The starting design was a nanobody (VHH) set against a response regulator transcription factor from Uliginosibacterium, possibly a single domain of that protein.

Target sequence: MGKRILIVDDDSKIASSIEFLLRREGHDVEVVTSASDAIECVEEFWPALAFVATHLPDRDGYELCAALRAIPTEAPPHLVLVSPAVDDAVKARGSAAGADDFVQYPLVTLELLARVRPILEK

Starting nanobody sequence: EVQLVESGGGLVQAGGSLRLSCAASGSIIDVISVGWYRQAPGKQRVVVASIFGDDIINYSNSVKGRFTISRDNAKNTVYLQMNSLKPEDTAVYYCWLEYLDESLYWGQGTQVTVSS

In silico complex, binder last:
């Protein structure tokens, strides 16, 4: 039984690798490339887990996290910010915006999968 | 079980070049990803380059344009060409392989030292 996973990232190289492994595990994955597309997508596709790139073409990913957190729900998604650097400033800003976790890219893909499996199994 | 042996490190002056090799004891044709990370003393590991699948290549911003990852499936070997080396590239460099059965293998590392 798969979970709904949203990937918000306009760098298709990162999105493609994460999407491949998550689909292989039987999850339902939607990929969008902008914050506005993400907001439209969640109206019909409410995710259990969302990966949000910090740099998006129309808004920064922190603003998107805050917008997703502002939507009333009984099932808040696990929000993971994806960034080329994960320092104290990124963590502080992301946490304030409602992110639950942080991932630096490029990455070792199986290590990411091991981190998110427990979240998806709930 | 697959074993990985890195080689090609050494001491080089800033602006110089090195080519690292990572020889695998088994076939690399069916890996889902290969890559290189580096770790300097007292610092966290940084992934510098990866190939996912056949053609998805990623570099960290600090090495983009200077480093090139490649592989030779016939030799079961992964390469990292490092050009325009800087003192901040000084680290132990490790390769890894990921297989579809979720096996993950690491090498023992090769030291790269870039003097100013």
């Amino acid at each position: 039984m798969g979970k709904r996973i949203l990937i918000v990232d306009d760098d298709s190289k990162i999105a493609s690798s994460i999407e491949f492994l998550l689909r292989r595990e039987g999850h339902d994955v939607e990929v969008v490339t902008s914050a506005s597309d993400a907001i439209e997508c969640v109206e019909e596709f409410w995710p259990a887990l969302a990966f949000v790139a910090t740099h998006l073409p129309d808004r920064d990913g922190y603003e998107l996290c805050a917008a997703l957190r502002a939507i009333p729900t009984e099932a808040p998604p696990h929000l993971v910010l994806v960034s080329p650097a994960v320092d104290d400033a990124v963590k502080a800003r992301g946490s304030a915006a409602g992110a639950d976790d942080f991932v630096q890219y490029p990455l070792v893909t199986l290590e990411l999968l091991a981190r998110v499996r427990p979240i998806l199994e709930k | 079980e697959v074993q990985l042996v890195e080689s090609g490190g050494g001491l080089v002056q800033a602006g110089g070049s090195l080519r690292l090799s990572c020889a695998a004891s088994g076939s690399i044709i069916d890996v889902i990803s290969v890559g290189w990370y580096r770790q300097a003393p007292g610092k966290q590991r940084v992934v510098v380059a990866s190939i996912f699948g056949d053609d998805i290549i990623n570099y960290s911003n600090s090495v983009k344009g200077r480093f090139t990852i490649s592989r030779d499936n016939a030799k079961n070997t992964v390469y990292l060409q490092m050009n325009s080396l800087k003192p901040e590239d000084t680290a132990v460099y490790y390769c890894w392989l990921e297989y579809l059965d979720e096996s993950l293998y690491w090498g023992q590392g090769t030291q790269v030292t870039v003097s100013s």

All structures and all shifts in binding came from computation, not from experiment. Residues are numbered sequentially along each chain, without an antibody numbering scheme.

The nanobody lay across two target helices and the loop leading into the second. In CDR3, binder E98 rested on target V108, T109 and L110 and hydrogen-bonded to the backbone of the last two. Binder W96, L104 and W106 gathered around target V108, while binder L100 lay against target F20 and R24. CDR2 covered target K13, S17, F20, P106 and T109, and framework V47 met target P106 and L107. Salt bridges joined binder R45 to target E111 and binder E102 to target R117. Each change below was made in the nanobody and compared with the reference, the best design up to that point.

L100F, in CDR3, scored above the starting design. The leucine had packed on target F20 and R24, with a backbone hydrogen bond to R24. The phenylalanine kept that bond and packed on F20 alone, suggesting that an aromatic ring was a better partner for the target's own ring. This design became the reference.

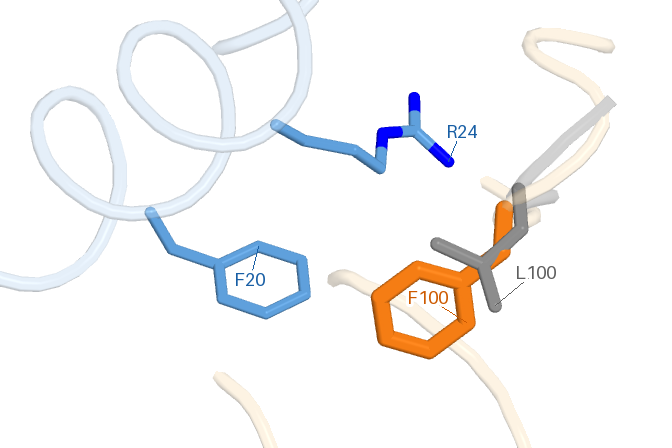
L100F beside target F20 and R24, with the old side chain in gray, the new one in orange and target residues in blue. The close-ups each come from a single predicted structure, whose polar contacts are dashed; the discussion ignores those that don't recur across predictions.

E98D, also in CDR3, made binding far less likely, by the model. The glutamate had lain along target V108 to L110 and bonded to the backbone of T109 and L110, whereas the aspartate design could not be placed with confidence. Aspartate has the same charge but is one carbon shorter, so it may have failed to reach that backbone.

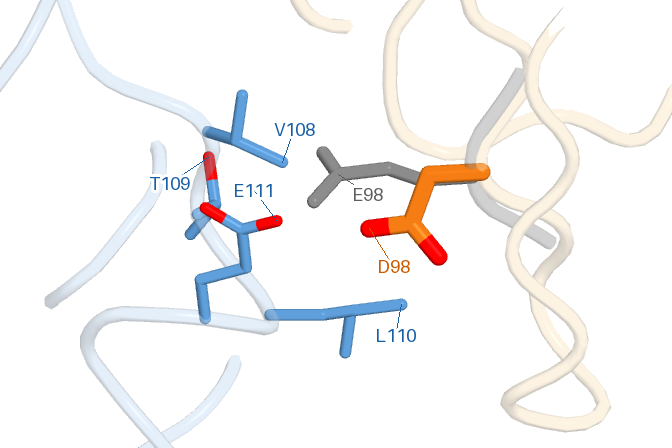
E98D overlaid on the reference pose, with target V108, T109, L110 and E111.

F100N scored far below the reference and yielded no reliable binding arrangement. It replaced the ring on target F20 with a small polar amide. The backbone bond to target R24 needs no particular side chain in principle, so the loss of hydrophobic surface was the more plausible cause.

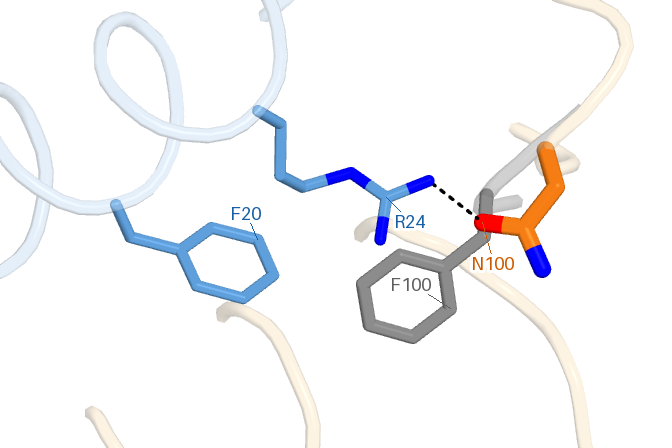
F100N with target F20 and R24.

With F52Q, in CDR2, the nanobody was less likely to bind, by the model. In the reference, the phenylalanine packed only on target S17. The glutamine hydrogen-bonded to the side chain and backbone of S17 and also reached target F20. However, binder I32 traded target L21 and L110 for T109, and binder F100 came off F20. The new polar contacts apparently did not make up for the disturbed hydrophobic packing.

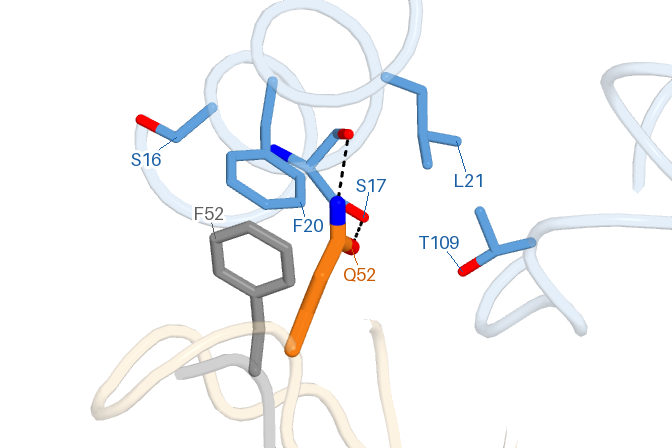
F52Q with target S16, S17, F20, L21 and T109.

F52L fell far below the reference. The leucine spread from target S17 to F20 and L21, and binder I56 and N58 gained contacts on the same helix. Meanwhile binder F100 lost both its packing on F20 and its bond to target R24, and binder I32 left target L110. As with glutamine, CDR2 seemed to have gained F20 at the expense of CDR3.

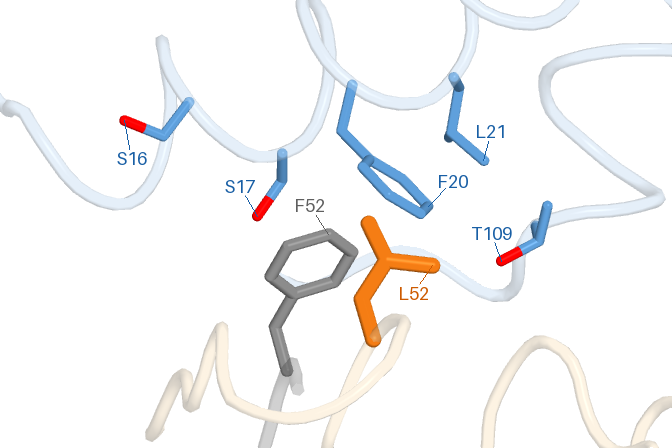
F52L with target S16, S17, F20, L21 and T109.

The model rated F100Y far less likely to bind. The tyrosine kept the phenylalanine's contacts and added packing on target R24, but framework W106 lost its hold on target V108 and E111. The hydroxyl may have been poorly accommodated and shifted the nanobody, although the local contacts did not explain so large a drop.

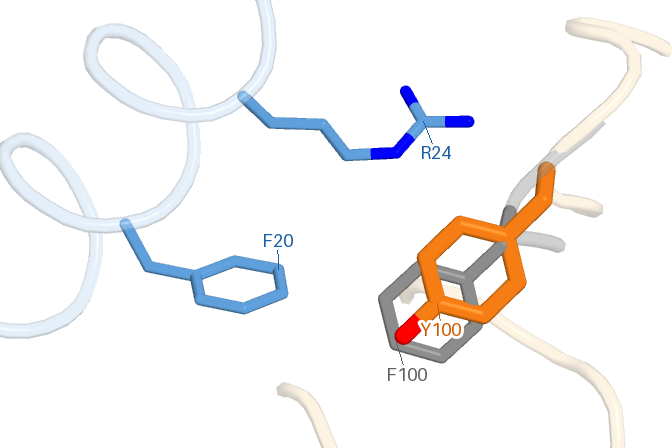
F100Y with target F20 and R24.

F100W scored about level with the reference, which was retained. The larger ring extended from target F20 to L21 and R24, but the backbone bond to R24 disappeared and binder V47 lost target L107. These gains and losses may have cancelled. Taken together, the designs at position 100 pointed to a preference for an aromatic side chain without a hydroxyl.

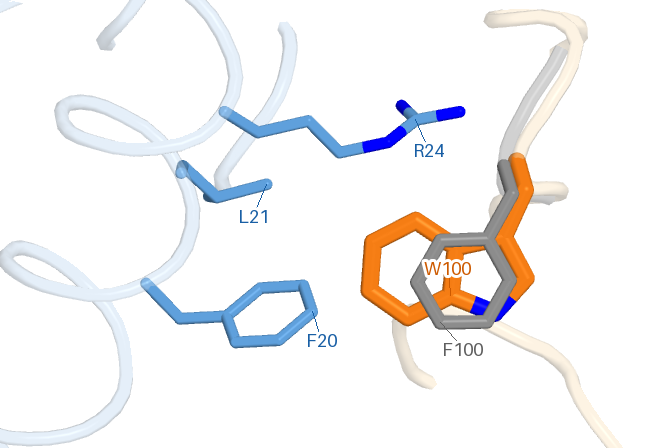
F100W with target F20, L21 and R24.

S103R, in CDR3, scored below the reference. Serine and arginine alike only grazed target L110, so the long, positive side chain added nothing at the interface, and binder W106 again parted from target V108 and E111. The effect was probably indirect, perhaps acting through the shape of the loop.

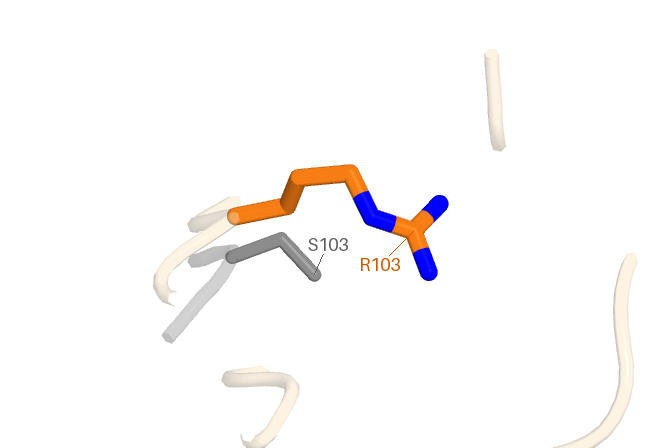
S103R, with no target residue near enough to be drawn.

At the next CDR3 position, L104Y was far less likely to bind, by the model. The leucine had packed on target V108 and E111, and with tyrosine the placement of the nanobody became uncertain. A longer, rigid ring may not have fitted among the side chains already surrounding V108.

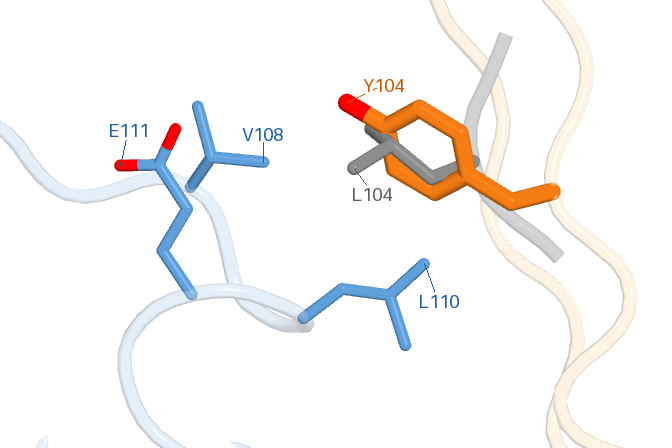
L104Y with target V108, L110 and E111.

S103T left the predicted likelihood of binding essentially unchanged and was not carried forward. Like the serine, the threonine made only glancing contact with target L110. Another small, hydroxyl-bearing residue thus appeared to be tolerated at this edge of the interface.

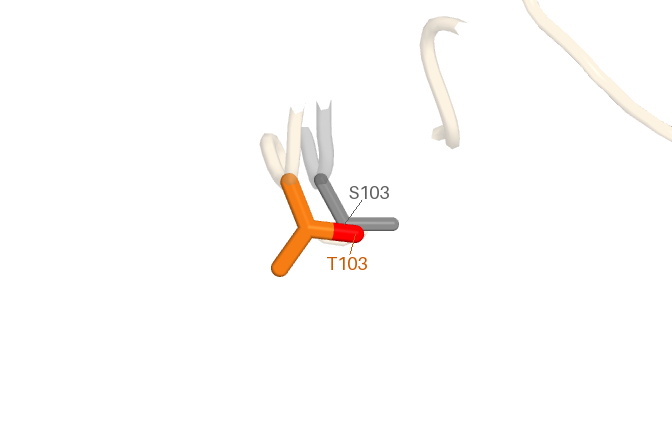
S103T, which had no target residue within drawing range.

E98G scored far below the reference, and the model settled on no dependable pose. Glycine removed the side chain that had packed along target V108 to L110 and bonded to the backbone there. Together with E98D, this suggested that the site needed the full reach of glutamate.

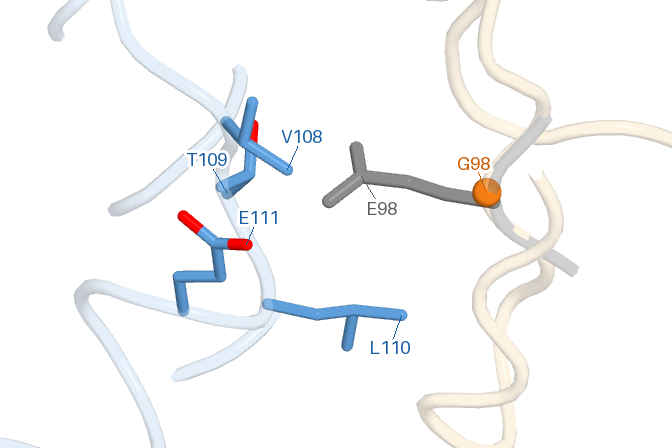
E98G superimposed on the reference pose, with target V108, T109, L110 and E111.

In CDR1, I32F made the nanobody far less likely to bind, by the model. The isoleucine had bridged target L21 and L110, one from each helix. No trustworthy complex emerged with phenylalanine, whose ring may have been too bulky for the space between them.

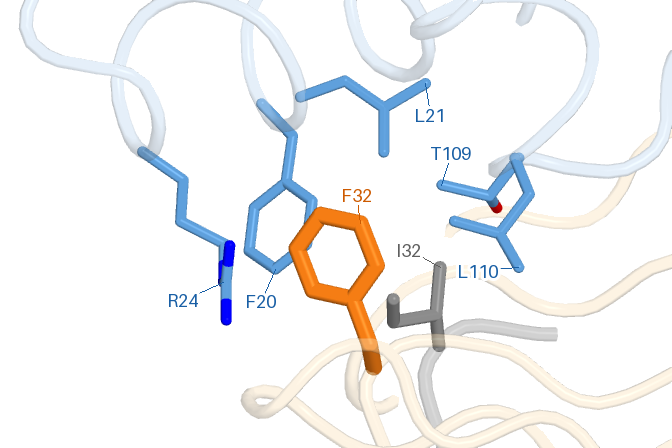
I32F with target F20, L21, R24, T109 and L110.

S103G also scored far below the reference, without a well-defined pose. Because the serine had hardly met target L110, lost contact could not account for this. Glycine may have made CDR3 too flexible to hold its interface residues in place, which would fit the tolerance of threonine here.

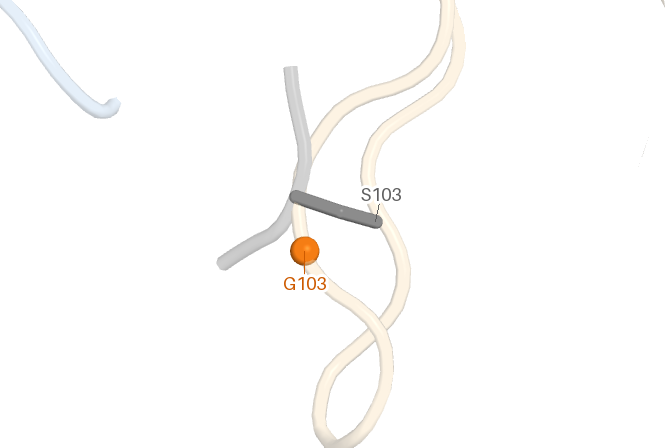
S103G, shown without target residues because none lay close enough.

I32L came in below the reference. The leucine kept target L21 and L110 and added F20, and binder F52 gained target L21 and T109, but binder W106 lost target V108 and E111. Leucine and isoleucine are the same size and differ in where they branch. Shape as well as bulk therefore seemed to matter at position 32.

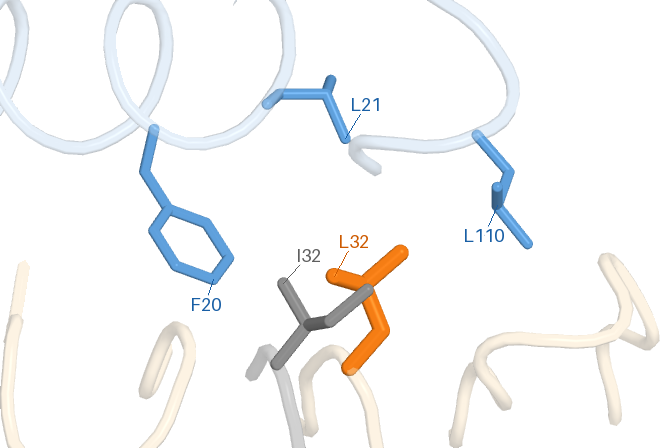
I32L with target F20, L21 and L110.

G53F, in CDR2, was more likely to bind, by the model. The glycine had made no consistent contact, and the phenylalanine only brushed target S16. Elsewhere, binder I32 gained target T109 and binder V47 lost target L107. These small differences did not clearly explain the gain, though the ring may have filled space beside the helix or steadied CDR2. The design, carrying L100F and G53F, became the reference.

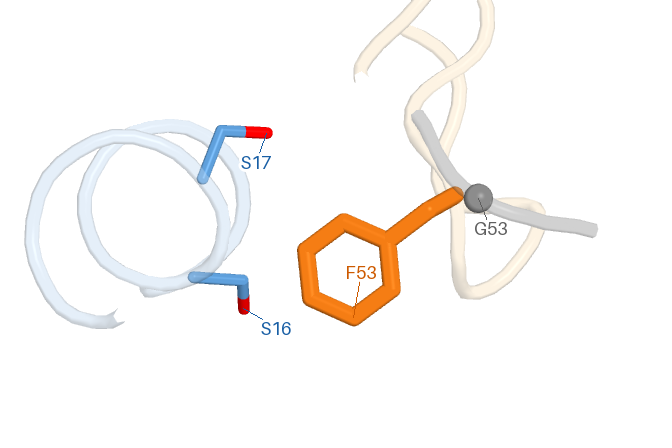
G53F with target S16 and S17.

F52Y scored above this new reference. The phenylalanine had packed on target S17, whereas the tyrosine packed on target A15 and hydrogen-bonded to the backbone of target L107. Binder N58 exchanged its packing on target K13 for a bond to the backbone of target S12. Unlike glutamine and leucine, which were tried before G53F, tyrosine kept the ring, and its hydroxyl probably tied that ring to the target loop. F52Y joined L100F and G53F in the reference.

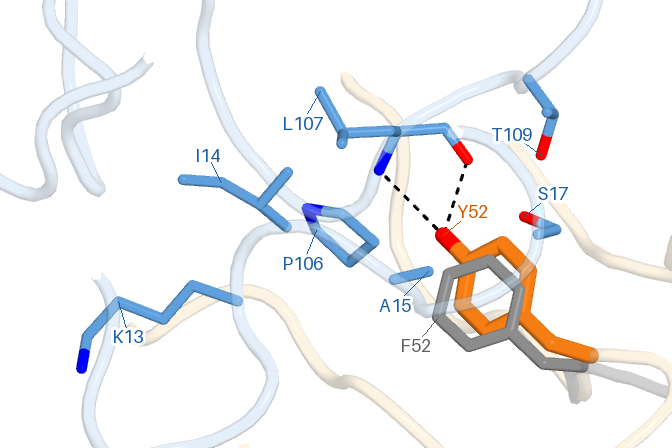
F52Y with target K13, I14, A15, S17, P106, L107 and T109.

N58F, in CDR2, lowered the modelled likelihood of binding. The asparagine had bonded to the backbone of target S12 and packed on P106. The phenylalanine gave up that bond and spread over target D11, K13, I14, Y105 and P106. Binder Y52 moved from target A15 to I14, and binder W106 lost target V108 and E111. Broader packing apparently did not compensate for the lost bond and the altered seating.

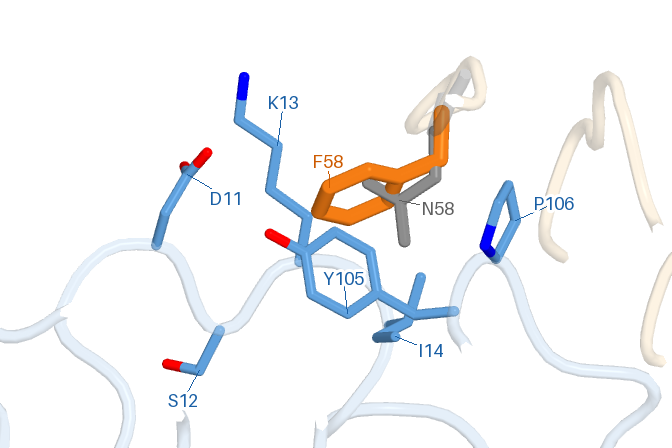
N58F with target D11, S12, K13, I14, Y105 and P106.

I56V, in the same loop, scored about the same as the reference and was not kept. Both side chains packed on target S12, so the extra carbon of isoleucine seemed to contribute little.

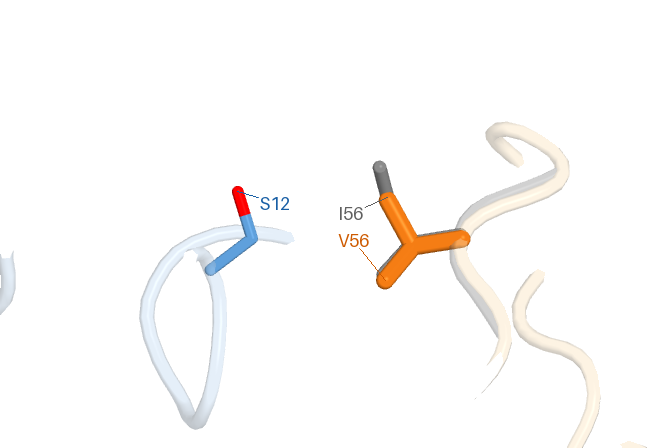
I56V with target S12.

S33E, in CDR1, was less likely to bind, by the model. The serine had no persistent target contact, while the glutamate hydrogen-bonded to the side chain and backbone of target T109. However, the bonds from binder Y52 to target L107 and from binder N58 to target S12 were both lost. The glutamate may have displaced CDR2, and it also brought another negative charge to a residue already engaged by binder E98.

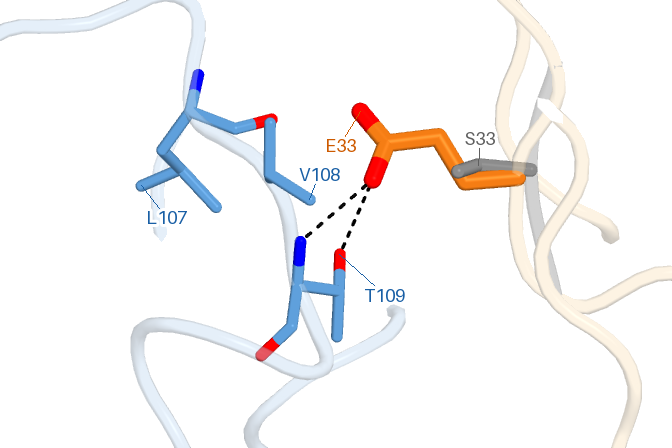
S33E with target L107, V108 and T109.

The best design overall combined L100F, G53F and F52Y. It scored far above the starting design, and its interface was predicted with confidence.

Final nanobody sequence: EVQLVESGGGLVQAGGSLRLSCAASGSIIDVISVGWYRQAPGKQRVVVASIYFDDIINYSNSVKGRFTISRDNAKNTVYLQMNSLKPEDTAVYYCWLEYFDESLYWGQGTQVTVSS

In this complex, binder F53 packed on target S16, S17 and F20, covering helix surface that position 52 had left, and binder D54 hydrogen-bonded to S16. Binder E102 formed salt bridges with target R24 and R117, although it still sat near the like charge of target E25.

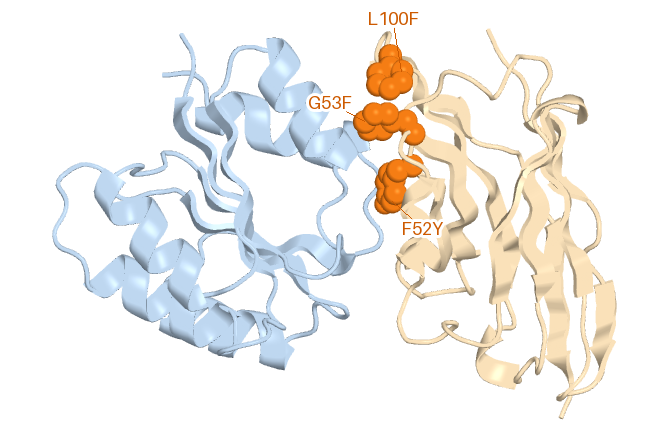
The whole final complex, with the target in pale blue, the binder in pale orange and the side chains that differ from the start as orange spheres.

For this target, the predictions favored a binder that gripped the stretch from P106 to E111 and covered the helix face around F20. On the first of these, they favored a full-length glutamate at binder position 98 for the backbone of target T109 and L110, and leucine at 104 beside W96 and W106 around target V108. Isoleucine at 32 linked target L21 to L110. On the helix face, they favored phenylalanine or tryptophan at binder position 100 against target F20, with another phenylalanine at 53. Tyrosine at 52 and asparagine at 58 supplied hydrogen bonds to the backbone of the target's loops. A small serine or threonine suited position 103, and isoleucine or valine suited 56. The salt bridges from binder R45 and E102 were present in both the starting and final designs, but neither position was varied.

The predictions disfavored shortening binder E98, rings at 32, 58 or 104, asparagine or tyrosine at 100, glutamine or leucine at 52, glycine or arginine at 103, and glutamate at 33. Extra contact at the changed residue was a poor guide. Several designs gained it and still scored lower, while losing the packing of binder W106 or F100, or the backbone bonds made by CDR2.